Scientist: The starting design is a nanobody against a carrier domain-containing protein from Streptomyces.

Target sequence: MPQPADLASVRAFVERELVDFGAEPDAITDQARLDELEIDSLGVVELTASVKREFGADVPLEALTKDLTVAAVVALIQDAAAA

Starting nanobody: QWQLVESGGGLVQAGGSLRLSCTASGFPVSSAAMGWYRQTAGNEREWVALIARSGSTVYADSVKGRFTISRDNAKNTVYLQMNSLKPEDTAVYYCTAFRFPRTRPSKAYWGQGTPVTVSS

Structure prediction before any mutation:
């Protein structure tokens, strides 16, 4: 069974994944955009796969544009998981 | 079938306001994550705002404090209230709905867009 997708769990998971993809930990704020964190298209694809495994959250790739903030990414994951 | 129809675009002077509407058919707007994107000629679509099924809202930095996304479930409509408009806000505005079915791949739906021109 996928993990529960409460806000704190999703936010912490996304932060860990972004660090694994090379983002500087101190740069990861709710207002930071994926492009500001230097997350490329491969990182976005890997993020979608990771959140699907962890939370059962199937977020379509076209929703994760590089200009999304961390807060927007987390909101989409929570919605997809609650489905 | 799922459809989104935007309206409310037009010409407005800098500093002015417009309210865009996005009326959904085929699904309740409360059942989807809803958003607004915009696009200028020759550029990629730019995210503007998102409202989650929970009602939580998030905004791009360039519009925060000036734009408000909201939802009226009785009218099955999502709004973008745009205040303090700048010429840089000139774009075609697209409404989107993100569907998350449990037994099928997730899908995004897009309207045809409503143009907004902000004159100086």
């Amino acid at each position: 069974m996928p993990q529960p997708a409460d806000l704190a769990s999703v936010r912490a998971f996304v932060e860990r994944e972004l660090v694994d993809f090379g983002a500087e930990p101190d740069a990861i704020t709710d207002q930071a955009r994926l492009d500001e964190l230097e997350i490329d298209s491969l990182g976005v694809v890997e993020l979608t796969a990771s959140v699907k495994r962890e939370f059962g959250a199937d977020v379509p790739l076209e929703a994760l544009t590089k200009d999304l903030t961390v807060a927007a990414v987390v909101a989409l994951i929570q919605d997809a998981a609650a489905a | 079938q799922w459809q989104l129809v935007e309206s409310g675009g037009g010409l407005v002077q800098a500093g002015g306001s417009l309210r865009l509407s996005c009326t959904a058919s085929g699904f309740p707007v409360s059942s989807a994550a809803m958003g607004w994107y915009r696009q200028t000629a020759g550029n990629e679509r730019e995210w503007v705002a998102l409202i989650a099924r929970s009602g939580s809202t998030v905004y791009a930095d360039s519009v925060k404090g000036r734009f408000t996304i909201s939802r009226d479930n009785a009218k099955n409509t999502v709004y973008l209230q745009m205040n303090s408009l700048k010429p840089e806000d000139t774009a075609v505005y697209y409404c989107t709905a993100f569907r998350f079915p449990r037994t099928r791949p997730s899908k995004a739906y897009w309207g045809q867009g409503t143009p907004v021109t902000v004159s100086s």

How does it sit on the target?

Colleague: Every structure and outcome here is a prediction, with no experimental measurement behind it. Residues are numbered sequentially along each chain, without an antibody scheme.

In CDR3, Phe98 lies against target Ala63 and Leu76, Phe100 against target Pro60, Asp79 and Ala80, and Ser106 hydrogen bonds to target Asp58. In CDR2, Arg53 hydrogen bonds to target Asp79, while Leu50 and Val58 rest along the same helix. The framework takes part too: Tyr37, Trp47 and Trp110 hydrogen bond to target Ala63, Asp67 and Glu62, respectively.

Scientist: Call the best design so far the template. What does Phe98 to Tyr do to it?

Colleague: Predicted affinity decreases. Phenylalanine sits on target Ala63 and Leu76, and the tyrosine variant has no reliable placement. An added hydroxyl may be hard to accommodate on that nonpolar patch, at least in this template.

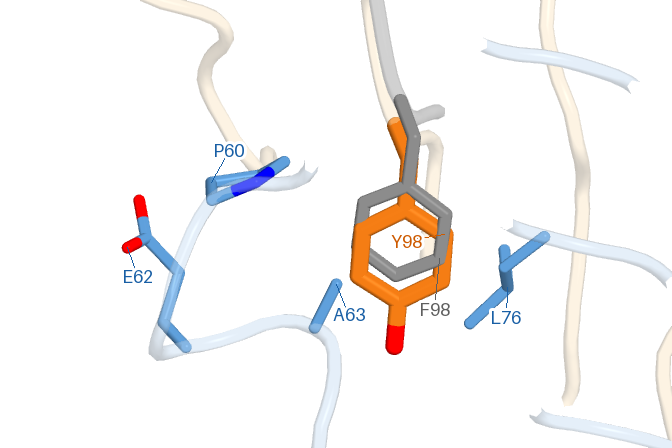
Phe98 to Tyr, with the old side chain gray, the new one orange, and target Pro60, Glu62, Ala63 and Leu76 blue. Here and below, any dashes link polar atoms that lie close in one sampled model; only those that persist from model to model count as bonds in the text.

Scientist: And Arg53 to Pro, in CDR2?

Colleague: That is a large predicted loss. Arg53 touches target Asp79, Ala82 and Ala83, and its hydrogen bonding to Asp79 involves its own backbone. With proline the pose is uncertain, plausibly because proline lacks a backbone NH and restricts the loop's shape.

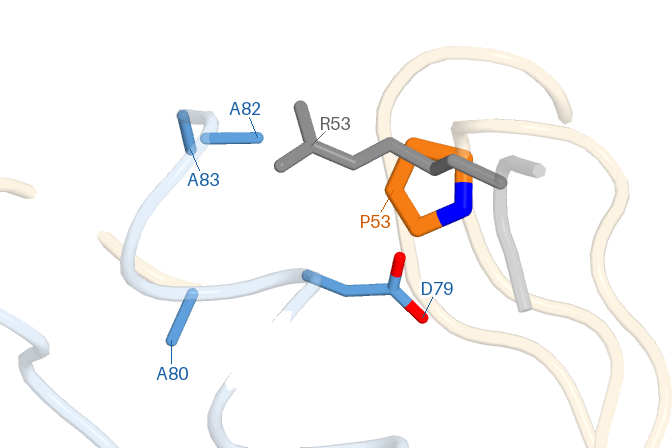
Arg53 to Pro, with target Asp79, Ala80, Ala82 and Ala83.

Scientist: What about its neighbour, Ser54 to Gly?

Colleague: Predicted affinity is about unchanged, so the template stays. Serine only grazes target Asp79, and glycine makes no consistent contact. Elsewhere, binder Phe100 picks up target Ala83 while binder Arg53 lets go of target Ala82.

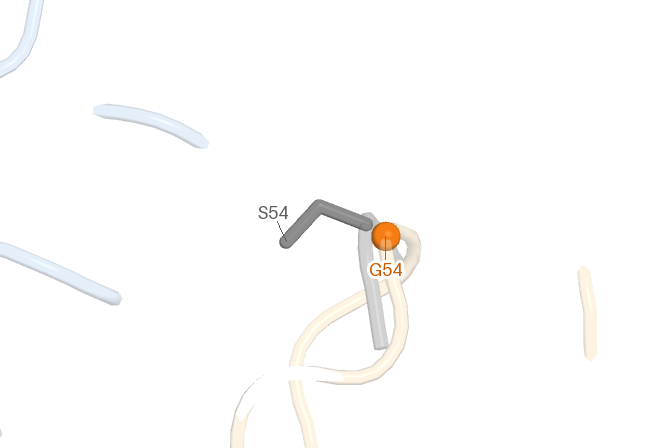
Ser54 to Gly, with no target residue near enough to draw.

Scientist: How does Ser106 to Tyr fare, in CDR3?

Colleague: It underperforms badly in silico. Serine fits against target Asp58 and Pro60, hydrogen bonding with the Asp58 backbone. The variant finds no convincing pose, which suggests that this close approach leaves no room for a ring.

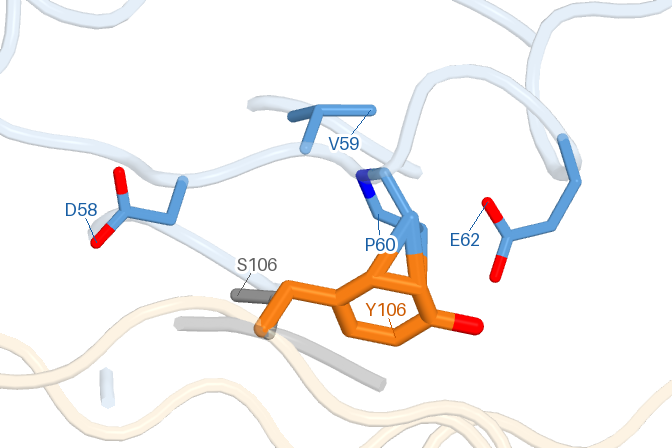
Ser106 to Tyr, with target Asp58, Val59, Pro60 and Glu62.

Scientist: And Ser54 to Thr?

Colleague: The predicted effect is neutral, and serine stays. Threonine brushes target Asp79 just as serine does. Taken with glycine, this suggests that the position contributes little.

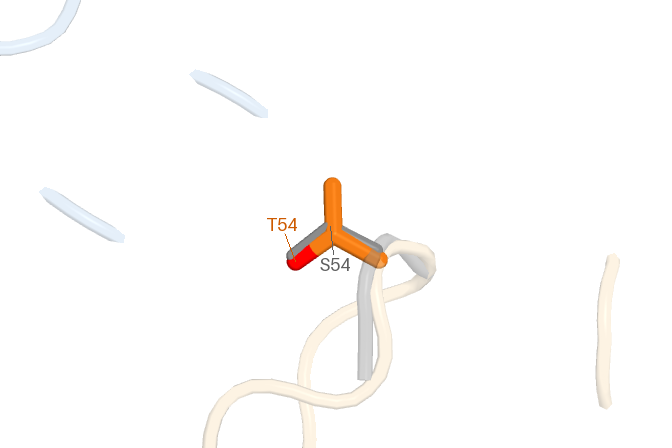
Ser54 to Thr, with no target residue close enough to show.

Scientist: What about Val58 to Tyr in CDR2, together with Ser106 to Arg?

Colleague: The modelled interaction gets much weaker. In the template, valine covers target Ala71 and Ala72, and serine holds target Asp58. The new contacts cannot be trusted. Arginine may crowd the serine's site, but the substitutions' effects cannot be separated.

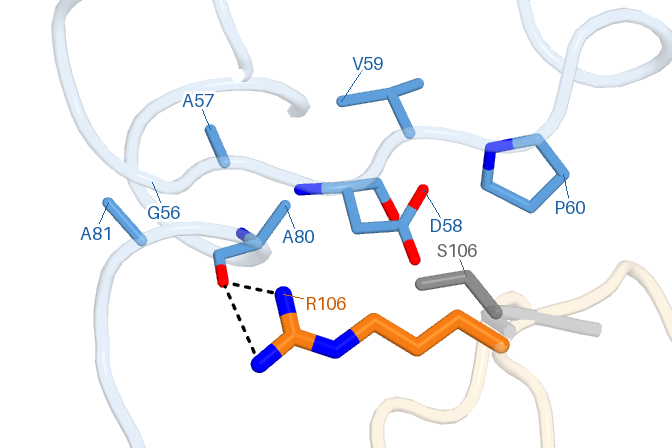
Ser106 to Arg, with target residues including Asp58, Val59, Pro60 and Ala80.

Scientist: What happens with Phe98 to Gly?

Colleague: Predicted affinity decreases sharply. The ring that covers target Ala63 and Leu76 is gone, and the binder has no dependable position. Glycine probably leaves a hydrophobic gap and loosens CDR3.

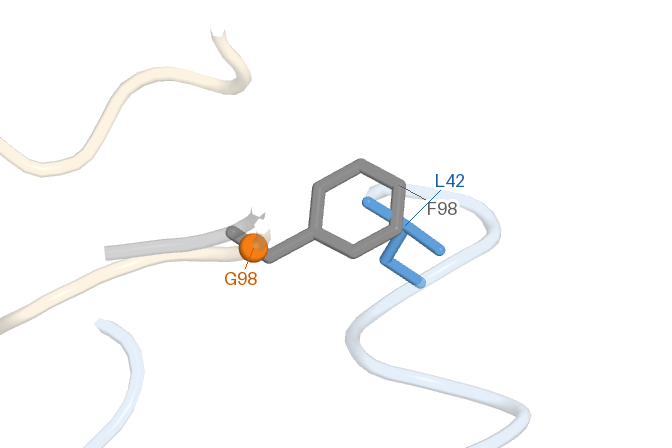
Phe98 to Gly, with the old binder overlaid on the new pose and target Leu42 drawn.

Scientist: And Phe100 to Arg with Ser106 to Gln, both in CDR3?

Colleague: The predicted effect is strongly negative. Both original residues touch target Pro60, and no clear pose emerges without them. Losing the ring, lengthening residue 106, or both could be responsible.

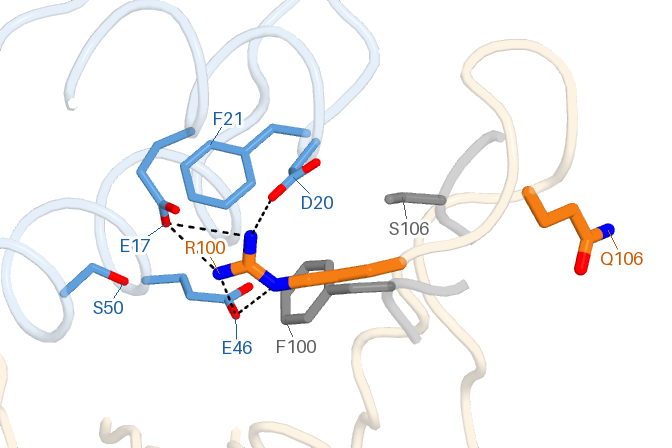
Phe100 to Arg and Ser106 to Gln, with the old binder overlaid on the new pose near target Glu17, Asp20, Phe21, Glu46 and Ser50.

Scientist: What about Val58 to Phe?

Colleague: That is a large predicted gain, and the variant becomes the template. Phenylalanine keeps valine's contacts with target Ala71 and Ala72 and extends to Ala75. Alanines leave a fairly flat, nonpolar helix face, which a broad ring probably covers better. Binder Leu50 also reaches target Ala72, while binder Arg53 loses target Ala82 and Ala83.

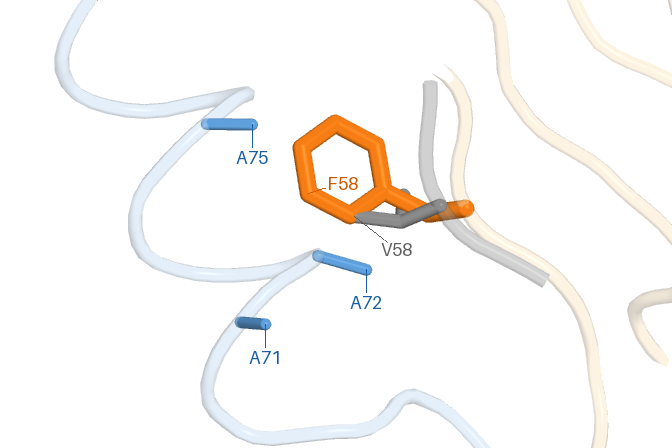
Val58 to Phe, with target Ala71, Ala72 and Ala75.

Scientist: How does Lys107 to Ala fare, in CDR3?

Colleague: It outperforms the template in silico and is carried forward. Either residue only skims target Pro60, and binder Tyr37 loses its hydrogen bond to the backbone of target Ala63. The contacts do not explain the gain.

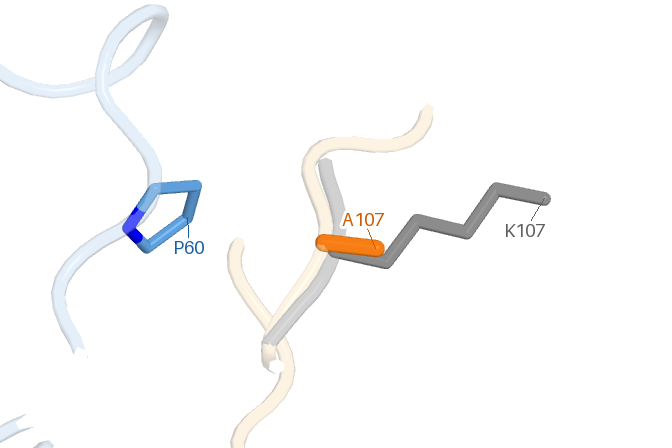
Lys107 to Ala, with target Pro60.

Scientist: And next door, Ala108 to Arg?

Colleague: The modelled interaction gets far weaker. Arginine retains alanine's contact with target Glu62 and adds a hydrogen bond to its backbone, while binder Tyr37 gains one to target Thr65. Those additions do not account for the loss, a reminder that extra hydrogen bonds need not improve a design.

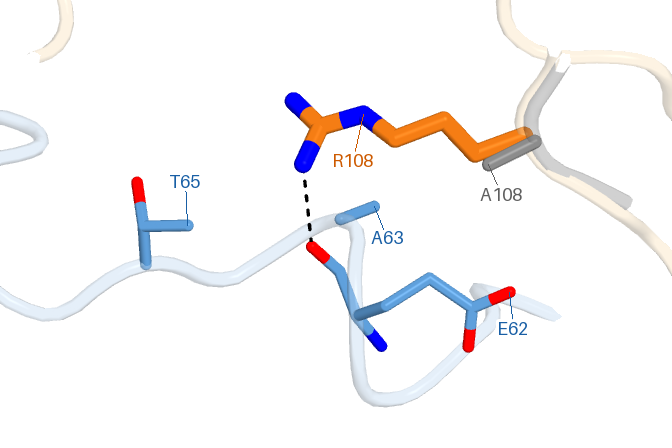
Ala108 to Arg, with target Glu62, Ala63 and Thr65.

Scientist: What does Leu50 to Ile in CDR2 do alongside Phe100 to Ala?

Colleague: Together they give a large predicted loss. Leucine lies on target Ala72 and Leu76, and phenylalanine on target Pro60, Asp79 and Ala80. The variant's placement is unresolved. Alanine removes much nonpolar surface and isoleucine branches closer to the backbone, so either might spoil the fit.

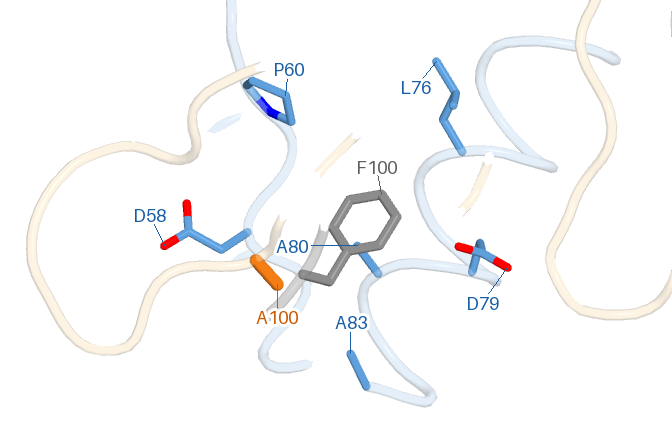
Phe100 to Ala, with target residues including Pro60, Leu76, Asp79 and Ala80.

Scientist: And Ser106 to Phe?

Colleague: Predicted affinity decreases steeply. Serine's snug contact with target Asp58 and Pro60 gives way to an uncertain pose. Since tyrosine behaves similarly, bulk is a likelier cause than tyrosine's hydroxyl.

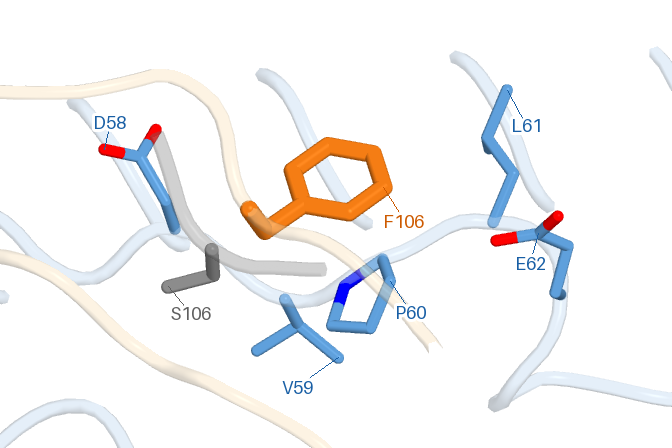
Ser106 to Phe, with target Asp58 through Glu62.

Scientist: What happens with Arg53 to Asn?

Colleague: It performs about the same in silico, so arginine stays. Asparagine still touches target Asp79 and bonds to it through the binder backbone, though the bond to Asp79's backbone goes. Binder Arg102 gains a bond to the backbone of target Ala83. Set beside proline, this suggests that position 53's backbone matters more than its charge.

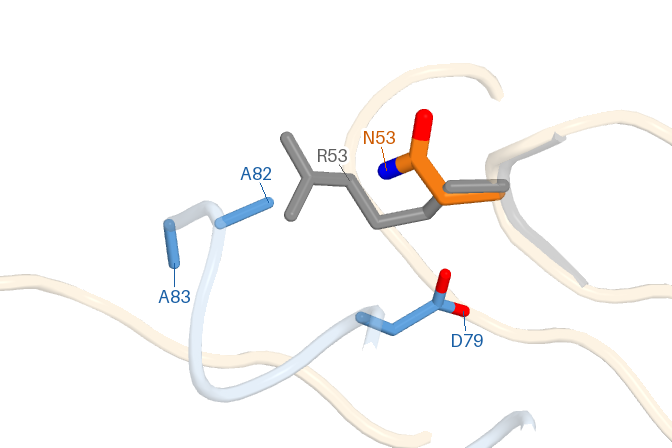
Arg53 to Asn, with target Asp79, Ala82 and Ala83.

Scientist: How about Leu50 to Trp with Ser106 to Lys?

Colleague: That variant underperforms by a wide margin in silico. Leucine meets target Ala72 and Leu76, serine meets target Asp58 and Pro60, and their replacements cannot be placed reliably. Both are larger, so crowding at either site is plausible.

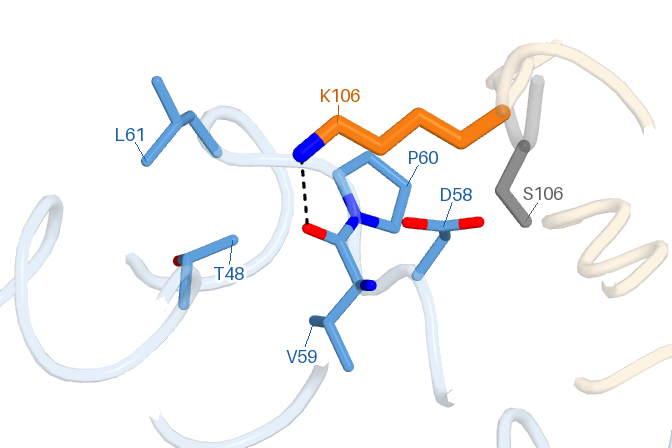
Ser106 to Lys, with target Thr48 and Asp58 through Leu61.

Scientist: And Phe100 to Lys?

Colleague: The predicted effect is heavily negative. The ring spanning target Pro60, Asp79 and Ala80 is lost, and no credible pose remains. Despite the nearby aspartate, this site seems to prefer a broad nonpolar surface to a positive charge.

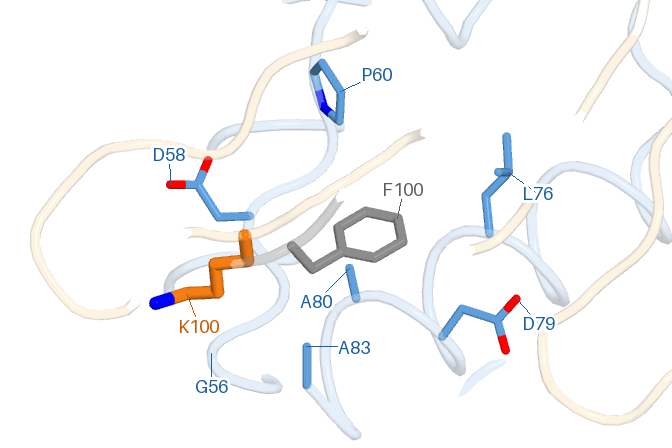
Phe100 to Lys, with target residues including Asp58, Pro60, Asp79 and Ala80.

Scientist: What about Ala33 to Met in CDR1, with Ser106 to His?

Colleague: The modelled interaction gets much weaker. Alanine sits just within reach of target Leu76 and Asp79, and serine bonds to target Asp58, but the new arrangement is unclear. Histidine fits the pattern of larger residues at 106, although methionine may also contribute.

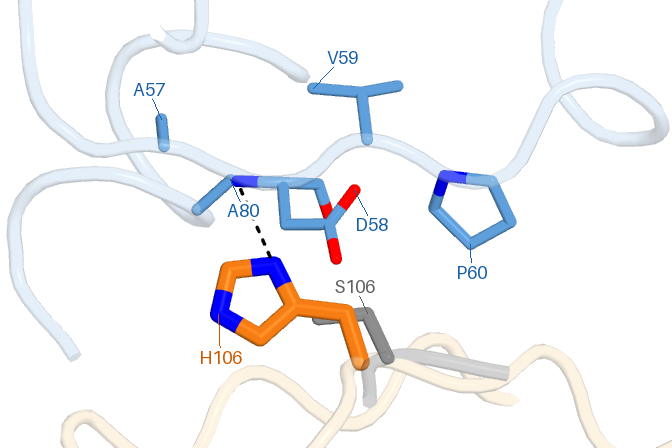
Ser106 to His, with target Ala57 through Pro60 and Ala80.

Scientist: And Ala33 to Pro with Phe98 to Tyr?

Colleague: Predicted affinity increases, and both enter the template. Proline rests against target Leu76 and Asp79, which alanine only grazes. Tyrosine touches target Ala63 and Leu76, whereas phenylalanine in the preceding template reaches only Ala63. Binder Tyr37 gains a hydrogen bond to target Thr65, and binder Ser106 adds one to target Asp58.

Tyrosine alone is a predicted loss in the starting design, so its effect may depend on its surroundings. Proline might help by filling space and stiffening CDR1, but the template has also changed, and neither substitution can take sole credit.

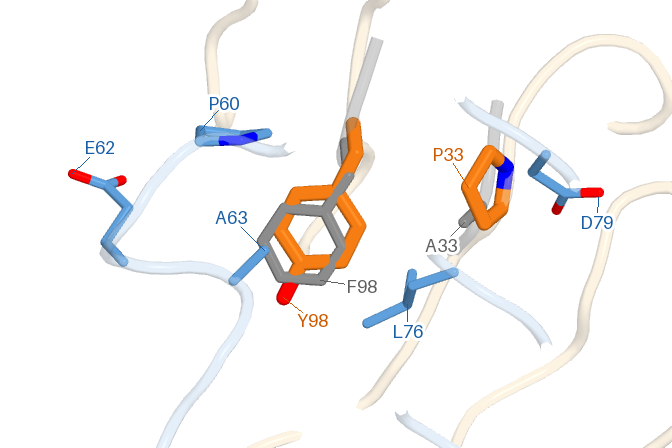
Ala33 to Pro and Phe98 to Tyr, with target Pro60, Glu62, Ala63, Leu76 and Asp79.

Scientist: How does Leu50 to Lys fare with Arg53 to Asn?

Colleague: The pair brings a large predicted loss. Leucine covers target Ala72 and Leu76 and arginine bonds to target Asp79, while the variant has no well-defined pose. Asparagine alone is neutral in an earlier template, so the likelier cause is lysine's charge on a nonpolar patch.

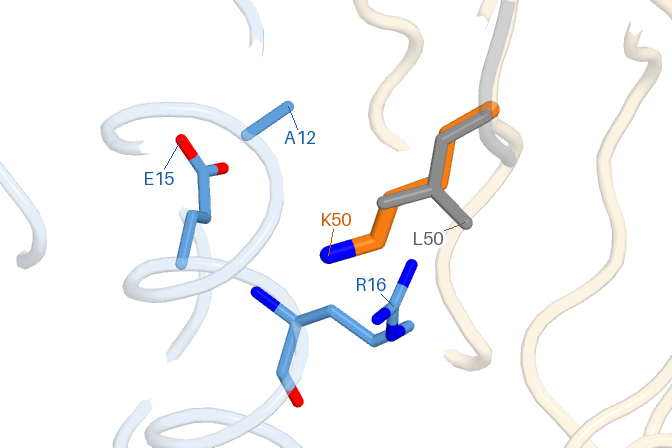
Leu50 to Lys, with the old binder overlaid on the new pose near target Ala12, Glu15 and Arg16.

Scientist: Which design is best overall?

Colleague: The one combining Ala33 to Pro, Val58 to Phe, Phe98 to Tyr and Lys107 to Ala. It far outperforms the start in silico, and its interface is confidently predicted.

Its sequence: QWQLVESGGGLVQAGGSLRLSCTASGFPVSSAPMGWYRQTAGNEREWVALIARSGSTFYADSVKGRFTISRDNAKNTVYLQMNSLKPEDTAVYYCTAYRFPRTRPSAAYWGQGTPVTVSS

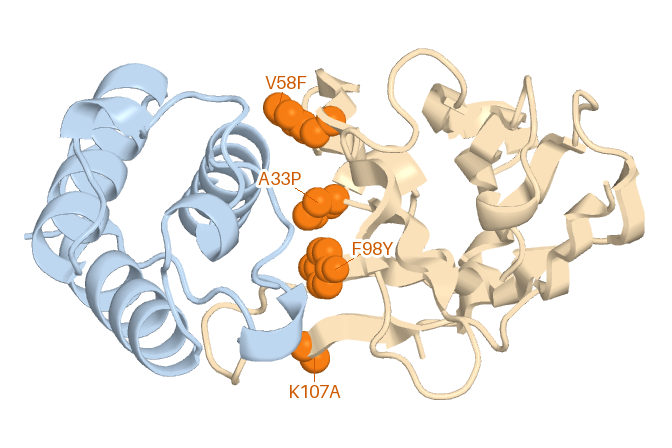
The whole final complex, with the target pale blue, the binder pale orange, and side chains that differ from the start as orange spheres.

Scientist: So what does this target want from a binder?

Colleague: The predictions favor nonpolar coverage of the target helix from Ala71 to Ala80. On the binder, that means phenylalanine at 58 over the alanines, leucine at 50, an aromatic ring at 98 and phenylalanine at 100. Tyrosine at 98 is favored in company with proline at 33, and the case for Leu50 rests only on paired substitutions.

Around that core, they favor a small serine at 106 against target Asp58, and a residue at 53, such as arginine or asparagine, whose backbone can bond to target Asp79. Alanine suits binder positions 107 and 108, and position 54 tolerates glycine or threonine. Framework Tyr37, Trp47 and Trp110 supply hydrogen bonds, though no variant probes them.

The predictions argue against bulk at 106, proline at 53, glycine at 98 and positive side chains at 100, 108 and probably 50, even though the target surface carries several acidic residues.